# Mutating a nanobody against the Veg protein

The target is the Veg protein from Tissierellia. The site is mostly helical, with hydrophobic and polar side chains bordered by strand and loop residues.

Target sequence: MNTKEKLAMIKKVLGNNIGRKVSLTIRRSKEEYVEIKGVIEDVFTSFFTVEVETEEQKKRTVSYSYFDVLTSQVSLKAS

Starting nanobody (VHH): QVQLVESGGGMVQPGGSLRLSCAASGFNFLLWDMSWVRRAPGKGPEWVSTITAIISATSYADSVKGRFTISRDNAKNTLYLQMNSLKPEDTALYYCARSDPFKPRGSYDHWGQGTQVTVSS

Co-folded model of the target and the binder:
Amino acid sequence: MNTKEKLAMIKKVLGNNIGRKVSLTIRRSKEEYVEIKGVIEDVFTSFFTVEVETEEQKKRTVSYSYFDVLTSQVSLKAS
Amino acid sequence: QVQLVESGGGMVQPGGSLRLSCAASGFNFLLWDMSWVRRAPGKGPEWVSTITAIISATSYADSVKGRFTISRDNAKNTLYLQMNSLKPEDTALYYCARSDPFKPRGSYDHWGQGTQVTVSS
């Protein structure tokens, strides 16, 4: 399976999970990461969006590429 | 080639704990649903637990809910099963299996050799 096919598969899986609550682990460096919680909002050609709630109870949309998922720069876990 | 190698089985008393591991190689582990399936002596295969590709959604057979925890480490290509409060009924050969997330549930296309778990007094 080439890289294009893997990215398409990631997009398809995320598209089947729109509306699902997830935790995202975002890698900042080799030993540093940040965890955020949100809901898978939508999928697009090269990226997907997650709706997250800040500590002030405001909602924000953040986006990540499918490549970020493939390379483990962003990891998802259903919650 | 696709390889799944289970380990961590053994003999344990009722109420004990074991942690099973499954080392995966030869495929893109992140992109596959992973399951534990067990076979007790003289019985057919019984699904235990599944953790899905990419989003790691978990599900469990009723007989193990609250006692077993499935997890995966995609960076290490490893699947785990933490088994607590073990009962004699949990005695079985435990298999790691993979499935295509877009095929019907239970469509396993590769299995490991299994690791034996024996729960007895």

Numbering is sequential along each chain, not by an antibody scheme. The structures and binding effects here, however plausible, are computed rather than measured.

All three binding loops (CDRs) start in contact. In CDR1, binder Leu30 meets target Val69, and binder Leu31 meets target Lys6, Met9 and Ile10. CDR2 contributes Ile54, Ile55 and Ser56, while CDR3 adds Pro101 and Phe102. Each step mutates the best design so far and is judged against it.

## Step 1: p.Leu31Glu

What p.Leu31Glu produces is much weaker predicted binding. Binder Leu31 lies against target Lys6, Met9 and Ile10, whereas the glutamate variant has no reliable placement. Burying a charge beside methionine and isoleucine probably costs more than the lysine could repay. Leucine stays.

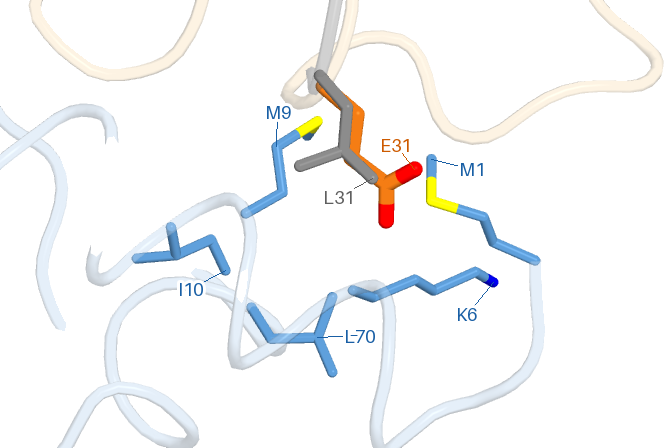
Binder p.Leu31Glu, old side chain gray and new orange, with target Lys6, Met9, Ile10 and neighbors in blue. The close-ups each come from a single predicted structure, whose polar contacts are dashed; the text goes by what most predictions agree on, which may be fewer bonds.

## Step 2: p.Phe102Tyr

The flag on p.Phe102Tyr is a large predicted affinity loss. Binder Phe102 rests on target Met9, Lys12 and Val13. Tyrosine keeps the first two contacts and trades packing on Val13 for a hydrogen bond to its backbone. That bond may not compensate for stripping water from the hydroxyl, and phenylalanine stays.

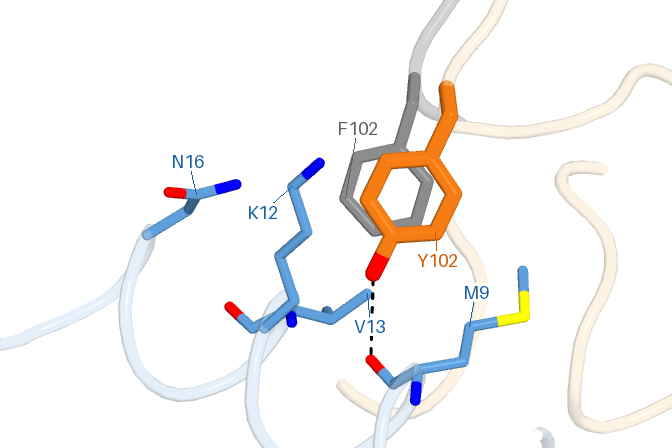
Binder p.Phe102Tyr beside target Met9, Lys12, Val13 and Asn16.

## Step 3: p.Leu31Phe

Owing to p.Leu31Phe, the modelled complex weakens. The ring keeps all of leucine's partners and also reaches target Met1 and Leu70. Touching more is not the same as fitting better: a flat ring may suit this surface less well than branched leucine, which is retained.

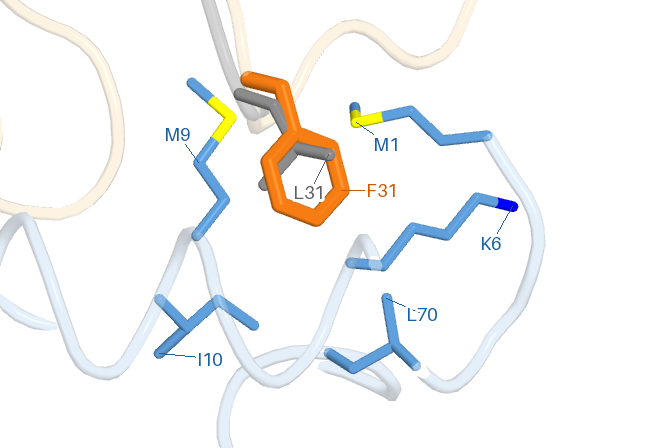
Binder p.Leu31Phe among target Met1, Lys6, Met9, Ile10 and Leu70.

## Step 4: p.Ile54Glu

With p.Ile54Glu, predicted binding weakens sharply. Binder Ile54 sits on a wholly hydrophobic patch formed by target Ile10, Val13 and Leu14, and the variant cannot be positioned with confidence. Those side chains offer a carboxylate no partner, which likely explains the loss. The mutation is dropped.

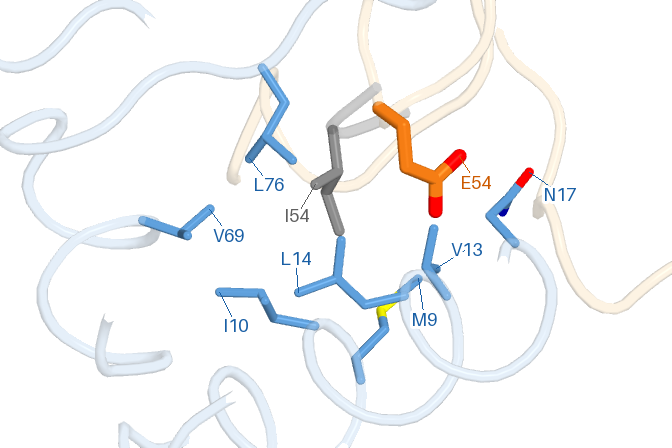
Binder p.Ile54Glu laid onto the earlier pose, near target Ile10, Val13 and Leu14.

## Step 5: p.Ile54Ala

What p.Ile54Ala yields is far weaker computed binding, again without a dependable pose. Alanine is nonpolar, but its lone methyl group is probably too short to cover target Ile10, Val13 and Leu14 as isoleucine does. The starting design still leads.

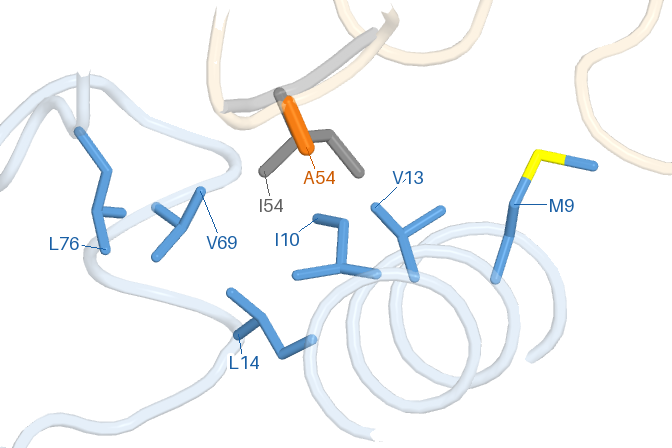
Binder p.Ile54Ala facing target Ile10, Val13 and Leu14.

## Step 6: p.Ile54Val

The flag on p.Ile54Val is a predicted affinity gain. Valine, one carbon smaller, still contacts target Ile10, Val13 and Leu14, while binder Pro101 loses its contact with target Met9. Valine may fill the patch with less crowding while keeping the branched shape. This becomes the best design so far.

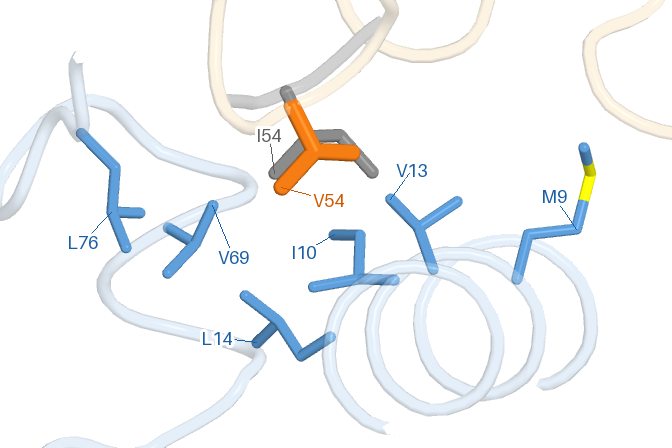
Binder p.Ile54Val facing target Ile10, Val13 and Leu14.

## Step 7: p.Asn28Met

Owing to p.Asn28Met, the complex is predicted to strengthen. In CDR1, binder Asn28 leans on target Lys6, whereas methionine only grazes target Lys6 and Leu70. These contacts do not explain the gain. Met28 is carried forward alongside Val54.

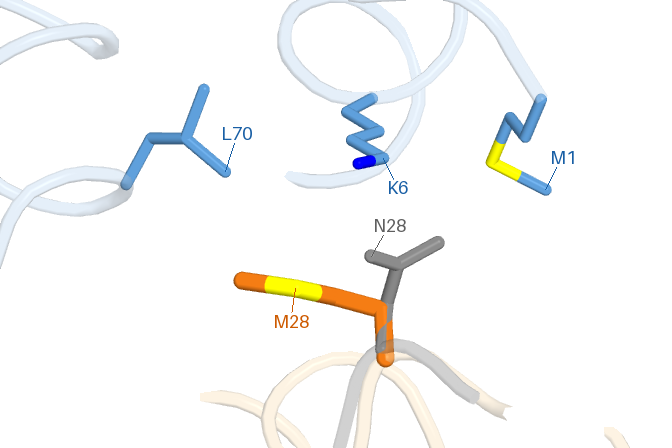
Binder p.Asn28Met near target Met1, Lys6 and Leu70.

## Step 8: p.Ile55Arg

With p.Ile55Arg, expected binding falls steeply. Binder Ile55 nestles against target Asn17 and Leu76, and its backbone hydrogen-bonds to that of target Ala78. The arginine variant finds no convincing pose, perhaps because a long, positive side chain is unwelcome near target Arg20. Isoleucine stays.

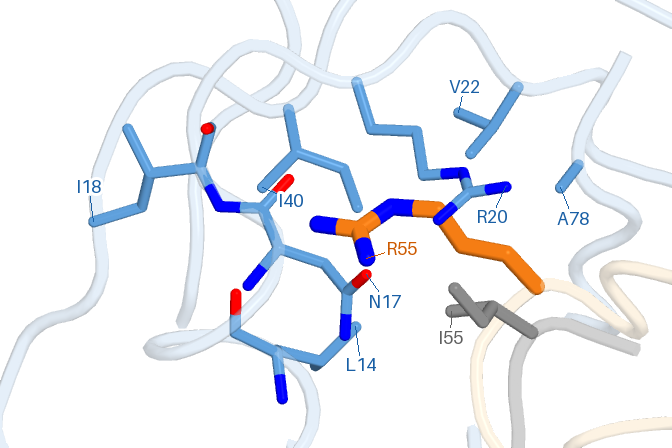
Binder p.Ile55Arg laid onto the earlier pose, near target Asn17, Arg20 and Ala78.

## Step 9: p.Ile55Gly

What p.Ile55Gly produces is much weaker modelled binding. The nanobody adopts a different pose, in which position 55 has no lasting contact, even with the backbone of target Ala78. Glycine could make that hydrogen bond in principle, so the isoleucine side chain may help hold the loop in place. The mutation is discarded.

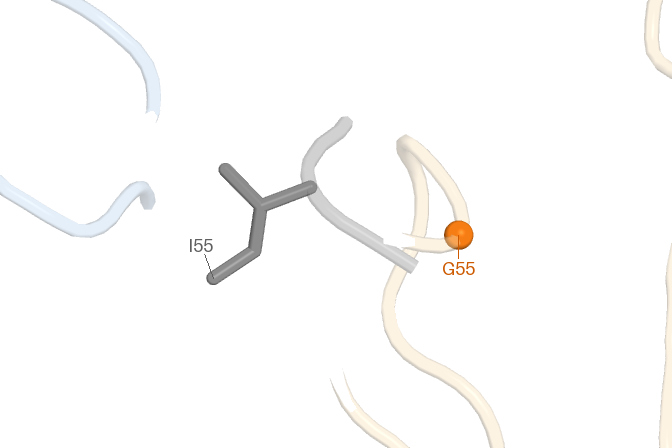
Binder p.Ile55Gly, with the old binder laid onto the new pose and no target residue close enough to draw.

## Step 10: p.Ala57Tyr

For p.Ala57Tyr, the prediction flags an affinity loss. Binder Ala57, in CDR2, just brushes target Arg20 and Ala78, while tyrosine makes fuller contact with both. The added packing leaves the loss unexplained, and alanine stays.

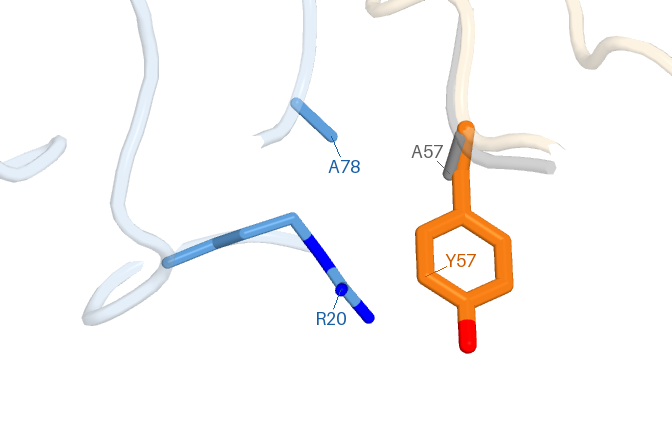
Binder p.Ala57Tyr beside target Arg20 and Ala78.

## Step 11: p.Leu30Met and p.Val54Met

Owing to p.Leu30Met and p.Val54Met together, the modelled complex weakens greatly. Binder Met30 only skims target Val69, where leucine sat firmly, while binder Met54 keeps valine's partners.

Elsewhere, binder Ala53, Ile55 and Pro101 gain packing against target Val13, Ala78 and Met9, respectively. Binder Leu31 loses target Ile10, and binder Ser56 loses target Lys77. The longer side chains may shift the whole interface, but neither can be blamed alone. Both are dropped.

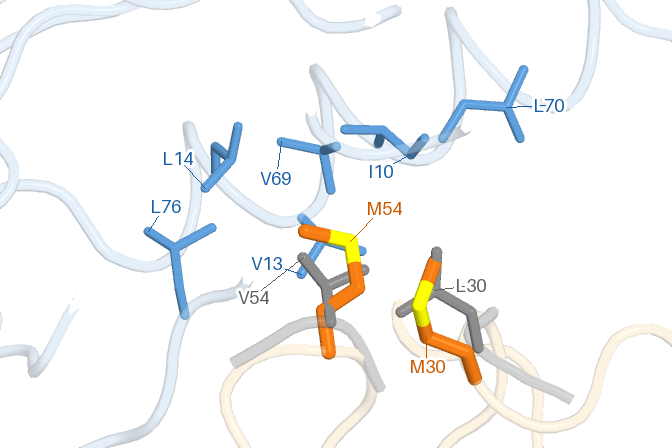
Binder p.Leu30Met and p.Val54Met with target Ile10, Val13, Leu14 and Val69.

## Step 12: p.Ala57Thr

With p.Ala57Thr, predicted binding becomes far weaker. Threonine makes the same glancing contacts with target Arg20 and Ala78 as alanine, so the contacts give no reason. Since tyrosine also fares worse, the loop may prefer a small residue here. Alanine is kept.

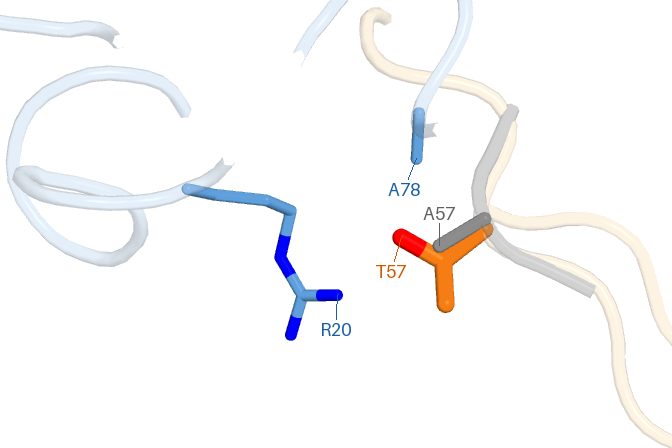
Binder p.Ala57Thr beside target Arg20 and Ala78.

## Step 13: p.Leu31Met

What p.Leu31Met brings is a large drop in computed binding. Methionine touches target Lys6, Met9 and Ile10 just as leucine does, so no lost partner accounts for it. Leucine's compact branching may matter as well as its hydrophobicity, and it remains in place.

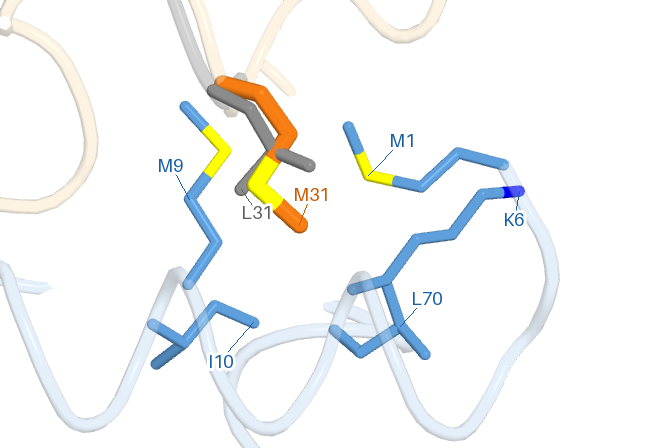
Binder p.Leu31Met against target Lys6, Met9 and Ile10.

## Step 14: p.Leu31Asn and p.Ser56Gly

The flag on p.Leu31Asn with p.Ser56Gly is a large predicted affinity loss. Beforehand, binder Leu31 covers target Lys6, Met9 and Ile10, and binder Ser56 touches target Lys77. Afterward, there is no trustworthy pose. A polar amide on a greasy surface, a more flexible CDR2, or both could be responsible. Neither mutation is kept.

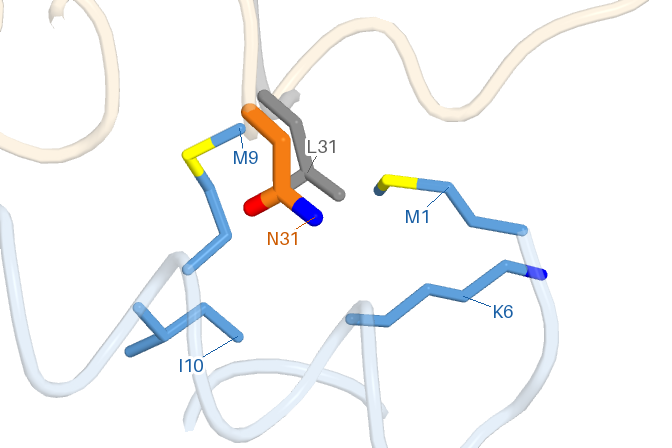
Binder p.Leu31Asn near target Met1, Lys6, Met9 and Ile10.

## Step 15: p.Ala53Leu and p.Val54Tyr

Owing to p.Ala53Leu and p.Val54Tyr, the complex is expected to weaken severely. Binder Ala53 lightly touches target Val13, part of the patch that binder Val54 occupies. With both enlarged, the nanobody's placement is uncertain. Crowding is plausible, though the two effects cannot be separated. The pair is dropped.

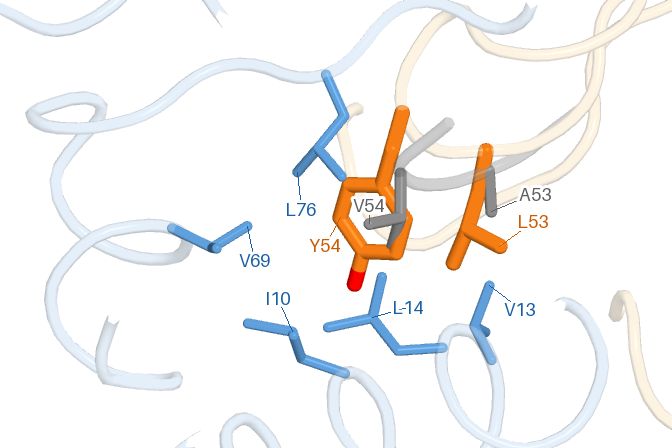
Binder p.Ala53Leu and p.Val54Tyr laid onto the earlier pose, near target Ile10, Val13 and Leu14.

## Step 16: p.Met28Asp and p.Ser107Glu

With p.Met28Asp and p.Ser107Glu, predicted binding improves. Where binder Met28 scarcely reaches target Lys6, aspartate lies against it and forms a salt bridge. Binder position 107, in CDR3, makes no consistent target contact before or after. The charge pair is an appealing explanation, but neither mutation is tested alone. Both join the best design so far.

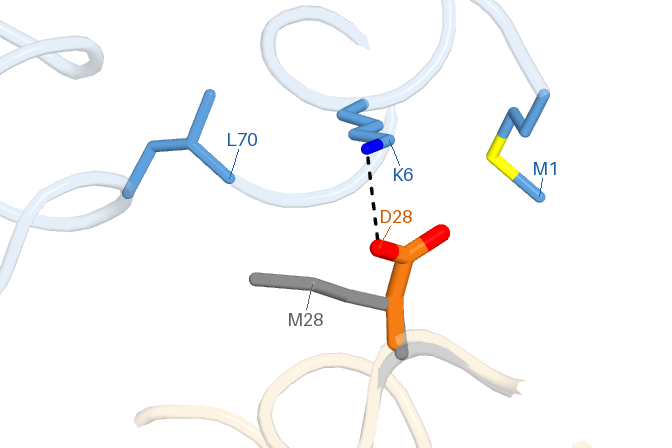
Binder p.Met28Asp near target Met1, Lys6 and Leu70.

## Step 17: p.Ile55Tyr and p.Phe102Leu

What p.Ile55Tyr and p.Phe102Leu produce together is weaker predicted binding. Binder Tyr55 gives up target Leu76 but spreads across target Asn17, Arg20, Lys21, Val22, Ile40 and Ala78. It keeps the backbone bond to Ala78 and adds a hydrogen bond to the backbone of Lys21.

Meanwhile, binder Leu102 retains target Lys12 but loses Met9 and Val13, and binder Ser56 leaves target Lys77. Those losses may outweigh the new contacts, although either mutation could be at fault. Neither is adopted.

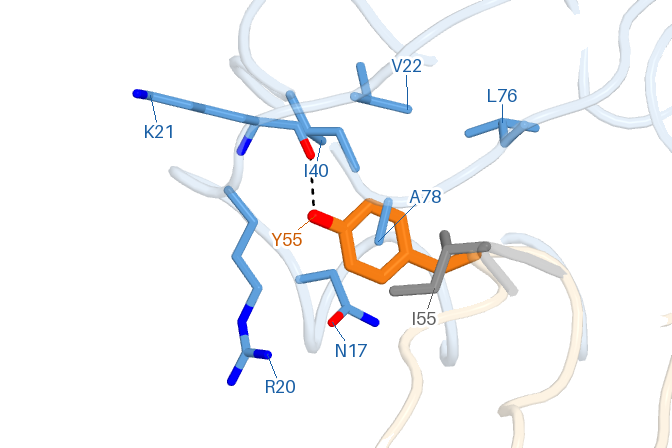
Binder p.Ile55Tyr among target Asn17, Arg20, Lys21, Val22, Ile40, Leu76 and Ala78.

## Step 18: p.Val54Phe

For p.Val54Phe, the prediction flags a large affinity loss. Valine fits against target Ile10, Val13 and Leu14, while the phenylalanine variant has no well-supported pose. The ring is probably too bulky for a patch where even isoleucine does less well. Valine stays.

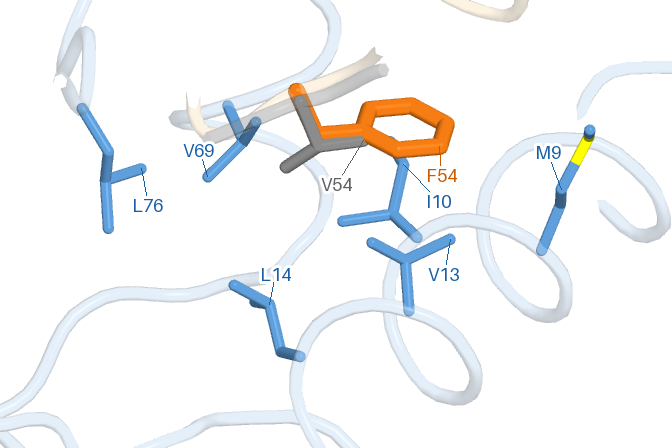
Binder p.Val54Phe facing target Ile10, Val13 and Leu14.

## The resulting design

The best design overall comes from step 16. It carries p.Asn28Asp (by way of methionine), p.Ile54Val and p.Ser107Glu. It is predicted to bind far better than the starting nanobody, with a confidently modelled interface.

Final sequence: QVQLVESGGGMVQPGGSLRLSCAASGFDFLLWDMSWVRRAPGKGPEWVSTITAVISATSYADSVKGRFTISRDNAKNTLYLQMNSLKPEDTALYYCARSDPFKPRGEYDHWGQGTQVTVSS

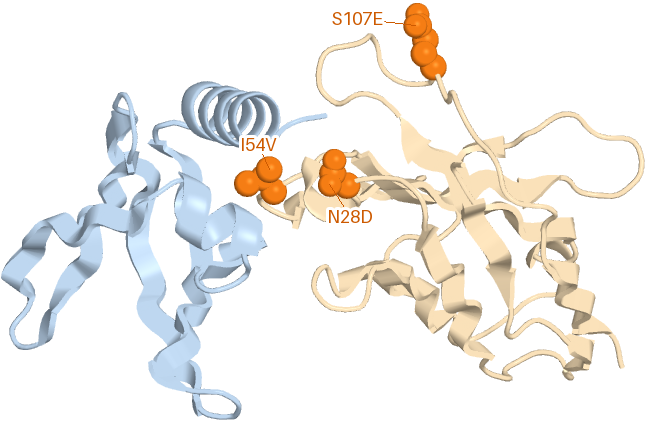
The whole final complex, target pale blue and binder pale orange, with side chains that differ from the start as orange spheres.

## What this target wants from a binder

The predictions favor closely fitted hydrophobic side chains on the target helix spanning Lys6 to Leu14. Binder position 54 does best with valine, followed by isoleucine, while alanine appears too small and phenylalanine too large. Position 31 prefers leucine, even over other hydrophobic residues. Position 102 favors phenylalanine, without a hydroxyl, against target Met9, Lys12 and Val13.

Around that core, the favored design keeps binder Leu30 on target Val69 and Leu70, and binder Ser56 on target Lys77. Binder Ile55 supplies both packing and a backbone hydrogen bond to target Ala78, and position 57 does best as alanine. Binder Asp28 pairs with target Lys6, though its predicted benefit is seen only together with binder Glu107.

The predictions argue against glutamate at binder positions 31 and 54, arginine or glycine at 55, and larger side chains at 57. They also caution against adding bulk just to touch more of the target, since size and shape appear to matter more here than reach.